The target was a bacterial GIY-YIG domain-containing protein, or possibly one domain of it. Its site combined one face of a helix with a neighbouring strand, and the binder was a nanobody of 123 residues.

Target sequence: MAHVVYILQCADKTLYVGCTSNLERRIFQHNHAKAGAHYTKIRRPVVLKHSETFRTFKKARAREAEIKRWSRKKKLKLIDQHAYRKS

Starting nanobody: EVQLLESGGGEVQPGGSLRLSCAASGFTVSSNWMSWYRQAPGKQREWVSVITTSGLIAYAESVKGRFTISRDNAKNTLYLQMSSLRAEDTAVYYCAKLGNPLRIGGGYLPEYWGQGTLVTVKP

Predicted structure:
Amino acid sequence: MAHVVYILQCADKTLYVGCTSNLERRIFQHNHAKAGAHYTKIRRPVVLKHSETFRTFKKARAREAEIKRWSRKKKLKLIDQHAYRKS
Amino acid sequence: EVQLLESGGGEVQPGGSLRLSCAASGFTVSSNWMSWYRQAPGKQREWVSVITTSGLIAYAESVKGRFTISRDNAKNTLYLQMSSLRAEDTAVYYCAKLGNPLRIGGGYLPEYWGQGTLVTVKP
């Protein structure tokens, strides 16, 4: 089972960092579901800007926490350096 | 070449039902995020419903409980079953193939459109 850490850009250009085992379902939820992240619900539509795949949940959660602590500038630098990144 | 051909529109009385079809060629319906949009006279085109590759479905609030999106993989066709139709549902209905939302920068917007099919709900 793959674990994906991702960065979304919201309609207001703010960034959201998350982790999931099913990226399709999670992007769908961010854009359409009543339940879920309030932050992205009020800022729809949201677009995938970055993803990283990990073999274990522990590594994915650690990376998610790391990226969440970054400034907006640093998150954007990651997005720009790896505008297309997949395993 | 990607093509989307809508059909099934027509005139119907309030409370009535219609089923719209969207025959696709040049790609596989079940392998793409597919959507219905509509455009009422003098208004902007608005989203109605989406079905994802894995079969997740969402509807605009104004149509929930009345419209059902589905697909038939053997016929490579997308459907919109409409019931309990109201005057405000009068519009040209469009089938759309989305860009890939899982691709970095792929967008969450229609990539290809059909020609549209007119639905008129009589007073």
């Amino acid at each position: 089972m793959a674990h994906v850490v991702y960065i979304l850009q919201c309609a207001d250009k703010t960034l959201y960092v998350g982790c999931t085992s099913n990226l399709e379902r999670r992007i769908f939820q961010h854009n359409h579901a009543k339940a879920g992240a309030h932050y992205t619900k009020i800022r729809r539509p949201v677009v995938l800007k970055h993803s990283e795949t990990f073999r274990t949940f522990k590594k994915a959660r650690a990376r998610e926490a790391e990226i969440k602590r970054w400034s907006r500038k640093k998150k954007l630098k990651l997005i720009d350096q790896h505008a297309y990144r997949k395993s | 070449e990607v093509q989307l051909l809508e059909s099934g529109g027509g005139e119907v009385q309030p409370g009535g039902s219609l089923r719209l079809s969207c025959a696709a060629s040049g790609f596989t319906v079940s392998s793409n995020w597919m959507s219905w949009y509509r455009q009422a006279p003098g208004k902007q085109r608005e989203w109605v419903s989406v079905i994802t590759t894995s079969g997740l479905i969402a509807y605009a609030e104004s149509v929930k409980g009345r419209f059902t999106i589905s697909r038939d993989n053997a016929k490579n066709t997308l459907y919109l079953q409409m019931s309990s139709l109201r005057a405000e549902d009068t519009a040209v209905y469009y089938c759309a193939k989305l860009g890939n939302p899982l691709r970095i920068g792929g967008g969450y917007l229609p990539e290809y459109w059909g020609q549209g099919t007119l639905v008129t709900v009589k007073p």

Residues are numbered sequentially along each chain, not by an antibody scheme. All structures and binding effects described here came from computation, not measurement.

At the outset, the target helix presented E24, which accepted hydrogen bonds from binder W33 in CDR1 and T53 and S54 in CDR2. Target F28 lay against binder W33, T52, L56 and A58, while target H32 met binder W47, V50, A58 and Y108. CDR3 reached the strand, where its G105 made a backbone hydrogen bond with target L48. Each round made replacements in the baseline, meaning the best binder so far.

The first round paired L56D in CDR2 with I104Y in CDR3. According to the prediction, this variant bound about as well as the baseline. Aspartate kept the leucine's contact with target F28 but lost R25. Tyrosine stayed on target L48, K49 and H50 and added hydrogen bonds to S51 and H82, while binder T53 lost its bond to target E24. Gains and losses may have cancelled, and neither replacement was kept.

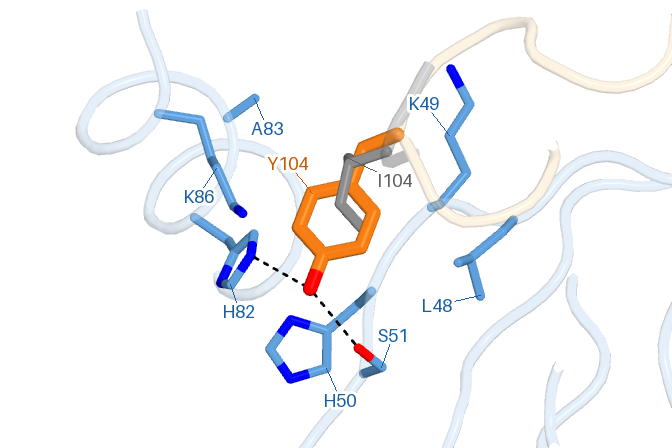
I104Y near target L48 to S51 and H82, with the old side chain gray, the new one orange and target residues blue. Dashes in these pictures mark polar contacts in a single prediction; the text follows the consensus of the predictions, so the two can differ.

Next came S54T in CDR2 with I104M. Introducing them left the predicted affinity essentially unchanged. Threonine retains a hydroxyl, and it preserved serine's hydrogen bonding to target E24 while also resting against that residue. Methionine held target K49 and H50 but exchanged L48 and A83 for H82. The baseline stood.

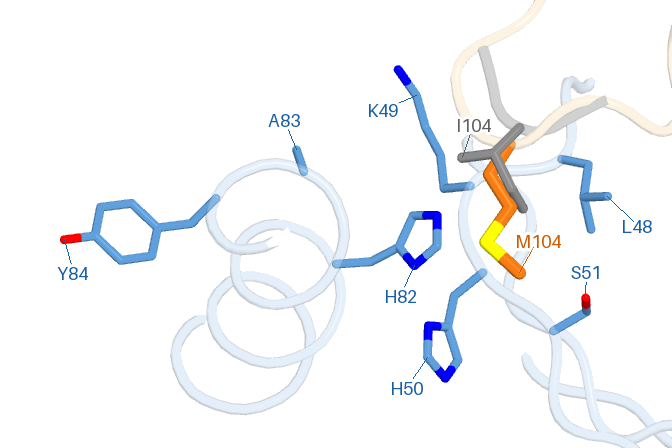
I104M beside target L48, K49, H50, H82 and A83.

I104L was then tried alone, and seemed to leave the computed affinity where it was. Leucine covered target L48, K49 and H50 as isoleucine had, and reached H82 and K86 instead of A83. The strand apparently accepted either hydrophobic shape, and isoleucine stayed.

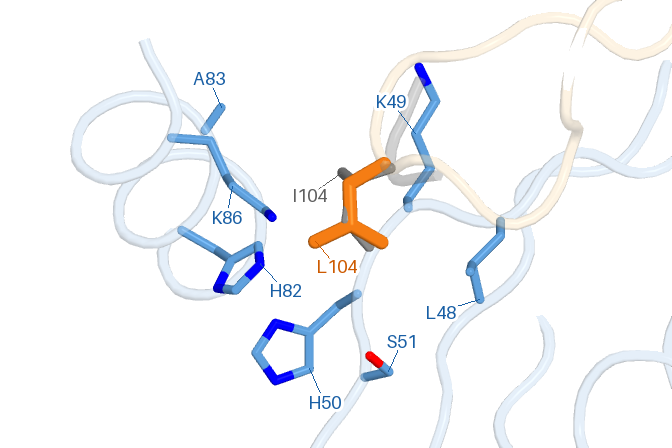
I104L with target L48 to S51, H82, A83 and K86.

In the G107L variant, altered in CDR3, modelled recognition of the target was about equal to the baseline's. Glycine had only grazed target V47, and leucine did no more. A hydrophobic side chain generally helps when it is buried, and this one seemed to find little to cover. It was not retained.

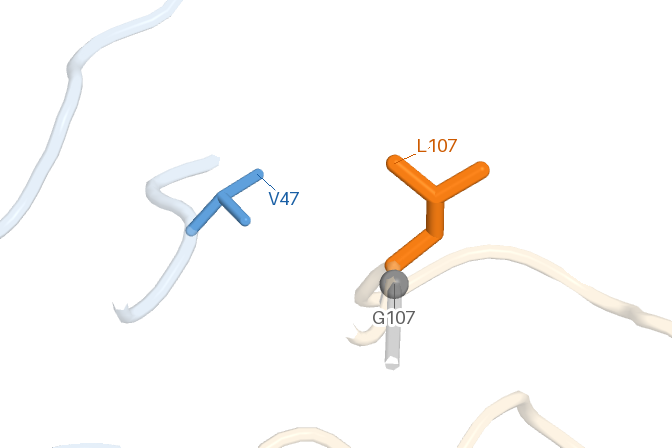
G107L beside target V47.

The following round combined L56S and I57T in CDR2. The variant was predicted to bind worse than the baseline and was dropped. L56 had rested on target R25 and F28, with I57 just brushing F28. The variant could not be placed reliably, so its contacts were unknown, though two smaller, polar side chains plausibly offered the aromatic ring less cover.

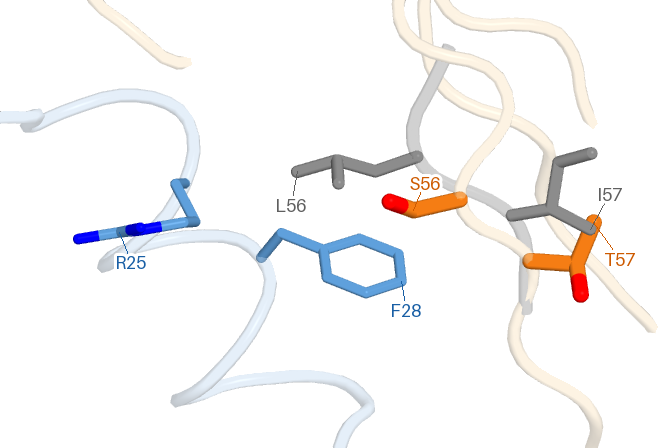
L56S and I57T with target R25 and F28.

Introducing L56D together with I57T left the expected affinity much the same. Aspartate gave up leucine's packing but formed a salt bridge with target R25, and threonine made no lasting contact. This variant differed from the previous one only at position 56, so aspartate's charge may have supplied compensation that serine could not. The baseline did not change.

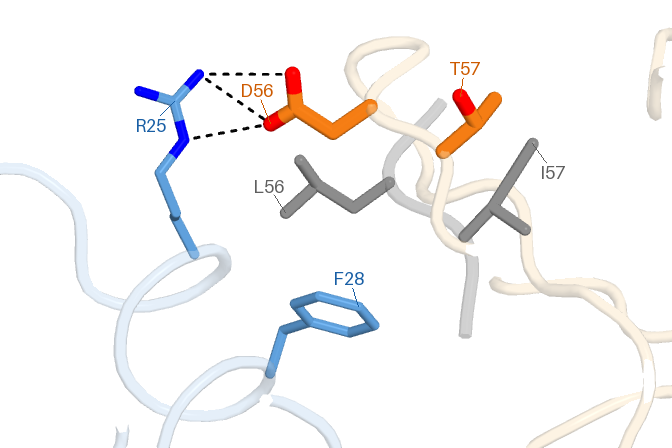
L56D and I57T with target R25 and F28.

I104D appeared to leave the predicted affinity where it was, and was not adopted. Aspartate lost isoleucine's hold on target L48, K49, H50 and A83. Elsewhere, however, binder T52 gained a hydrogen bond to target E24, and binder G106 bonded backbone to backbone with target L48. These bonds may have offset the lost packing, which shows why contacts beyond the replaced residue deserve attention.

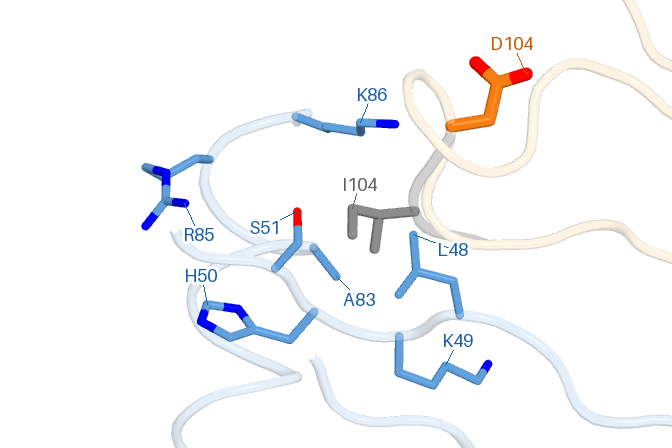
I104D near target L48, K49, H50 and A83.

With S54T and the CDR3 replacement L102E, computed recognition was roughly equal to the baseline's. Threonine again kept the hydrogen bonds to target E24 and leaned against it. L102 had touched target L23, E24 and I27, whereas glutamate lost I27 and brought its negative charge close to E24. That looked unfavourable, and the contacts did not clearly explain why the pair was tolerated. Neither was kept.

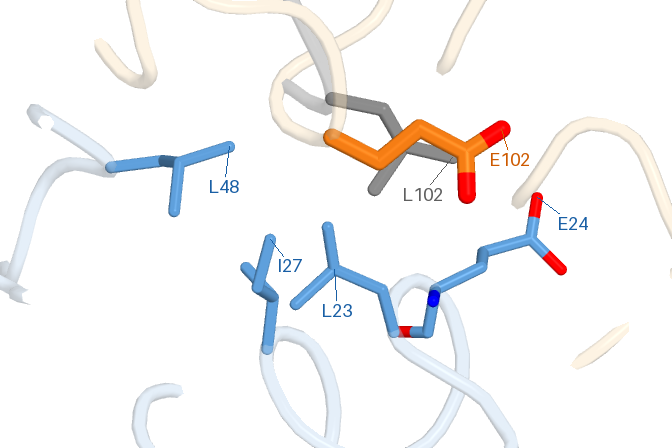
L102E among target L23, E24, I27 and L48.

G99L and G106P, both in CDR3, came next. According to the prediction, the variant bound better, and it became the baseline. Neither position touched the target steadily before or after, so direct contacts did not explain the gain. Glycine makes a backbone flexible, and replacing it may have lowered the cost of ordering the loop on binding. The contributions of the two replacements could not be separated.

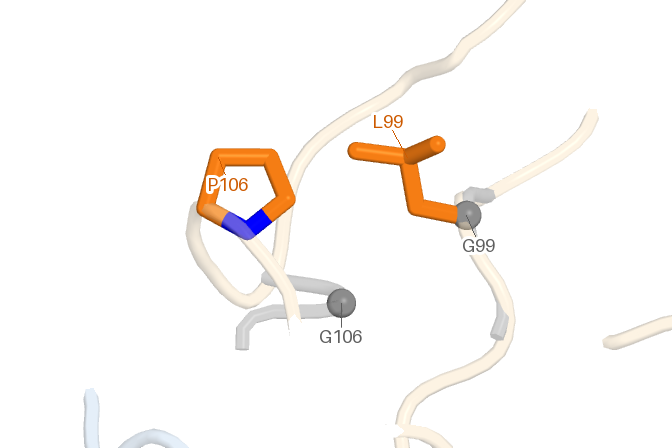
G99L and G106P, with the old binder laid onto the new pose and no target residue near enough to draw.

Introducing T53S and L56S into CDR2 of this baseline sharply decreased its predicted affinity, and both were discarded. T53 had by now only skimmed target E24, while L56 still lay on target R25 and F28. No dependable binding arrangement emerged for the variant. Serine at 56 had featured in an earlier setback, which cast suspicion on it, but T53S could also have contributed.

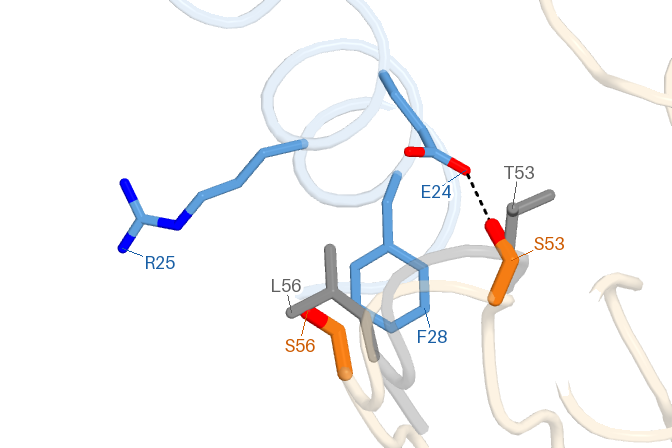
T53S and L56S with target E24, R25 and F28.

L56I on its own seemed to leave the modelled affinity far lower. Leucine's contacts with target R25 and F28 gave way to a complex too uncertain to interpret. Isoleucine is the same size and similarly hydrophobic, but branches closer to the backbone, so shape was the likely difficulty. Leucine remained.

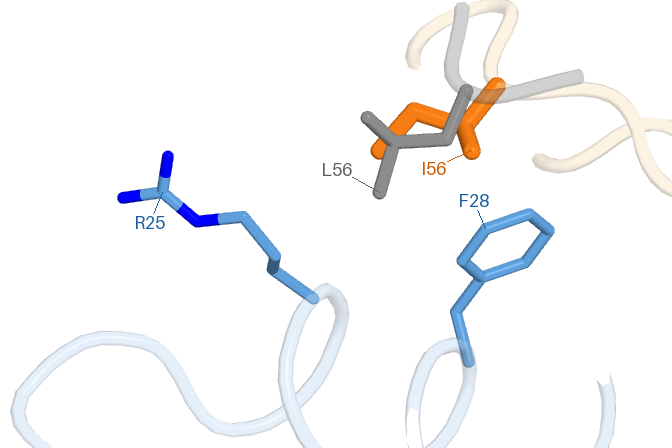
L56I beside target R25 and F28.

In the variant carrying A58W in CDR2 and G105L in CDR3, predicted recognition was much poorer than in the baseline. A58 had sat against target F28 and H32, and G105 had lightly touched target V47 and L48. The variant had no trustworthy placement and was set aside. Tryptophan might have crowded the helix, or leucine might have disturbed the loop beside the strand.

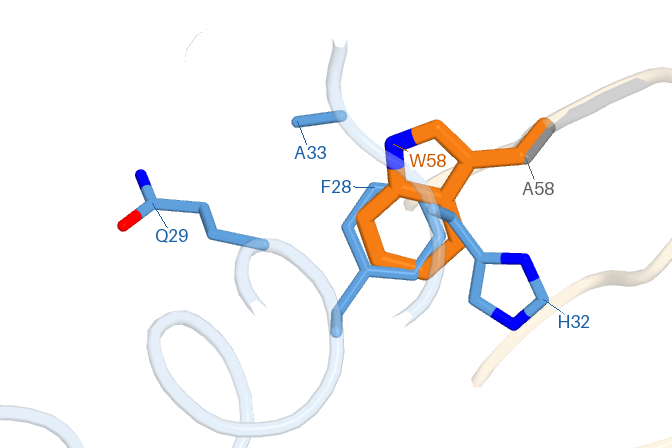
A58W near target F28, Q29, H32 and A33, with the variant laid onto the earlier design's pose.

S54R was then combined with I104F. This variant was predicted to bind far worse than the baseline and was not pursued. S54 had hydrogen-bonded to target E24 and I104 had covered target L48 to H50, but the new contacts could not be established. Although arginine can pair with glutamate, it may have been too long to stand in for serine here. A contribution from phenylalanine could not be excluded.

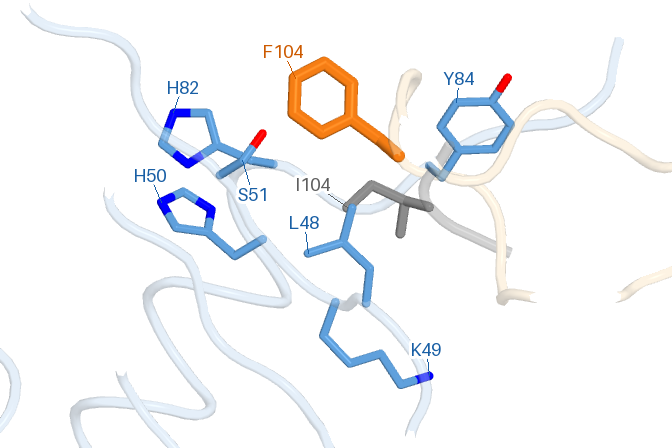
I104F near target L48 to S51, H82 and Y84.

Introducing I104P increased the computed affinity, and the replacement joined the baseline. Proline lay against target L48, K49 and H50 just as isoleucine had, while the backbone of neighbouring binder G105 gained a hydrogen bond to target K49. Proline's ring restricts its own backbone, so it may have held CDR3 in a shape suited to the strand while still providing a nonpolar surface.

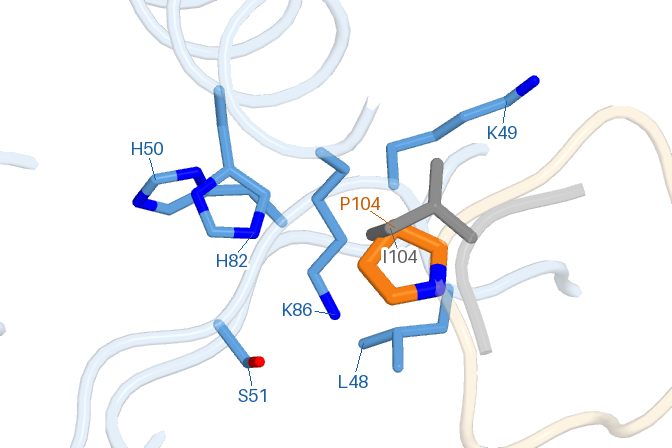
I104P beside target L48, K49 and H50.

I57T, now tested alone, appeared to leave the expected affinity where it was. Both side chains made only glancing contact with target F28, and binder P104 slipped away from target H50 at no evident cost. Position 57 therefore seemed peripheral, and isoleucine was retained.

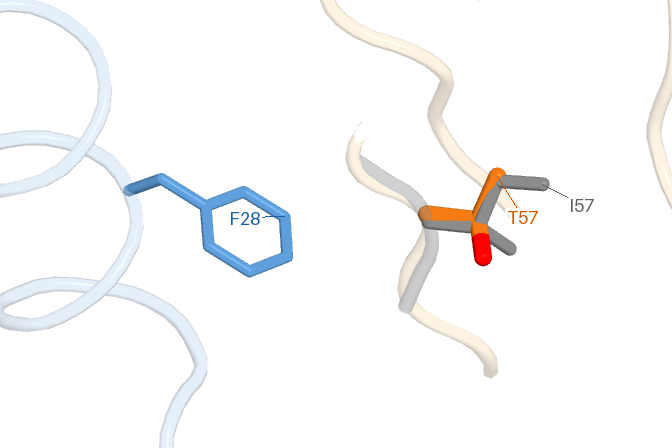
I57T beside target F28.

In the V50I variant, altered at the start of CDR2, predicted recognition improved over the baseline, and the replacement was carried forward. Isoleucine met target H32 as valine had. Binder Y108, another neighbour of H32, gained contact with P45 in a target loop, while binder P104 lost target H50. The extra carbon may have filled space around the histidine and adjusted how the tyrosine sat.

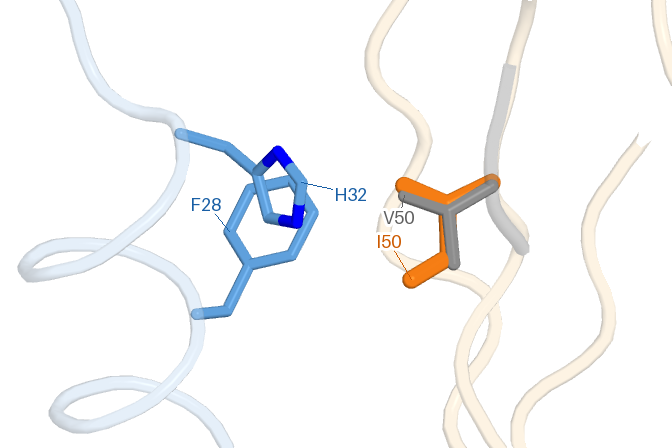
V50I with target F28 and H32.

The next replacement was P104Q. According to the prediction, this variant bound far worse, so proline stayed. Glutamine made no stable contact where proline had met target L48 and K49. Binder G105 lost its backbone bond to target L48, binder T52 lost its bond to target E24, and target I27 touched binder L102 instead of W33. Such widespread changes suggested that this baseline relied on proline for its loop shape, although the starting design had tolerated even aspartate here.

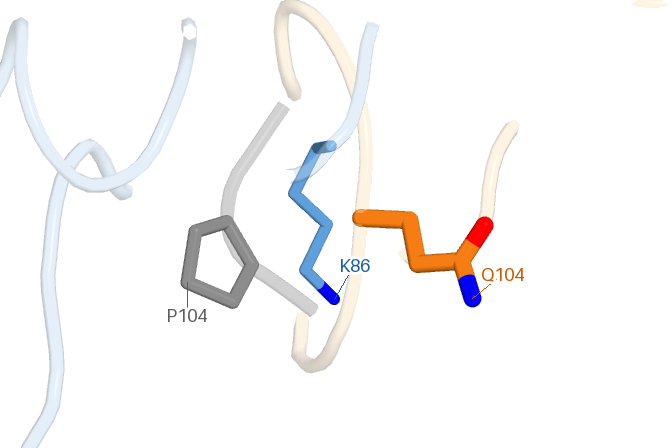
P104Q and target K86, with the old binder laid onto the new pose.

Introducing G107V into CDR3 greatly decreased the modelled affinity, and glycine was kept. It had scarcely touched target V47, and the variant could not be positioned with any certainty, so contacts explained little. Leucine had been tolerated here in the starting design, which argued against size alone. Valine's early branching, or a less forgiving loop that now held two prolines, might account for the difference.

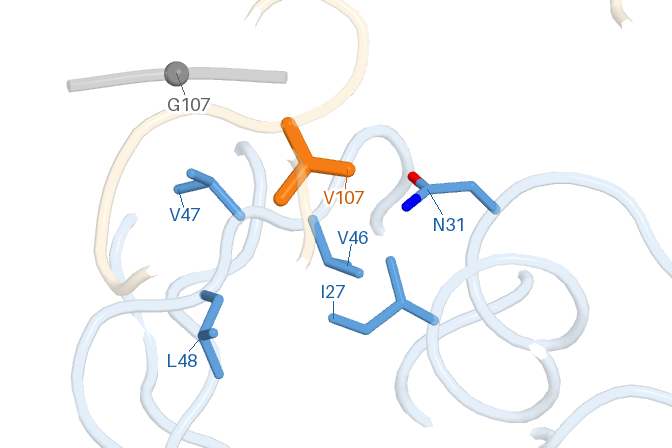
G107V near target I27, N31 and V46 to L48, with the variant laid onto the earlier design's pose.

L56I was tried again on the current baseline, where it seemed to leave the predicted affinity lower, and was not kept. This time isoleucine preserved leucine's contacts with target R25 and F28, but binder T52 lost its hydrogen bond to target E24. The altered branching may have nudged CDR2, so that an apparently conservative replacement disturbed a bond a few residues away.

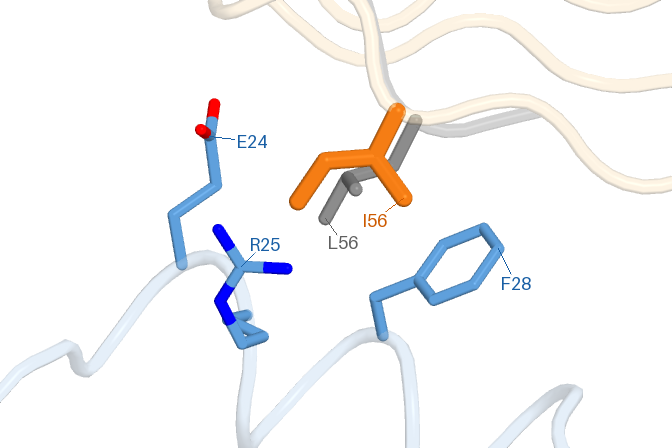
L56I with target E24, R25 and F28.

The best design overall carried V50I, G99L, I104P and G106P. It was predicted to bind far better than the starting nanobody, and its interface was modelled with confidence.

Final nanobody: EVQLLESGGGEVQPGGSLRLSCAASGFTVSSNWMSWYRQAPGKQREWVSIITTSGLIAYAESVKGRFTISRDNAKNTLYLQMSSLRAEDTAVYYCAKLLNPLRPGPGYLPEYWGQGTLVTVKP

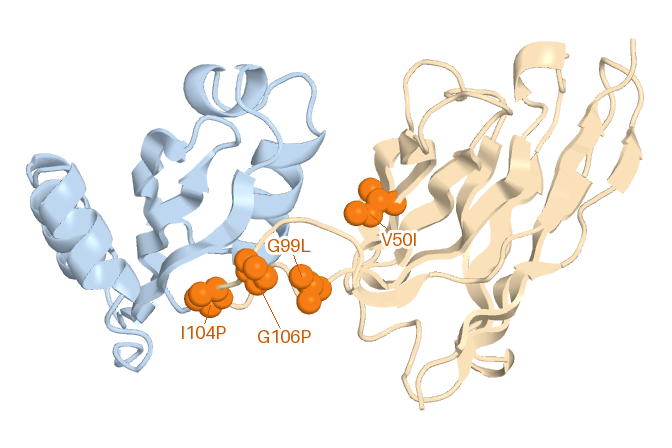
The final complex, with the target pale blue, the binder pale orange and side chains that differ from the start as orange spheres.

On the target helix, the predictions favoured a binder that offered E24 hydrogen bonds from W33 and from the small, hydroxyl-bearing stretch T52, T53 and S54. Around target F28 and H32, they favoured closely fitted nonpolar and aromatic side chains: W47, isoleucine at 50, leucine at 56, a small residue at 58, and Y108. Aspartate was a tolerable alternative at binder position 56 in the starting design, where it could pair with target R25.

Along the target strand, the predictions favoured what was probably a stiffer CDR3, with L99 and P106 together, proline at 104 against target L48 and K49, and G105 bonding to those residues through its backbone. They argued against isoleucine at 56 and, in the proline-bearing loop, glutamine at 104 or valine at 107. Serine at 56 and the pairs A58W with G105L and S54R with I104F were also disfavoured, though only tested in combination. Overall, the modelled target seemed to reward loop shape and close fit more than added bulk.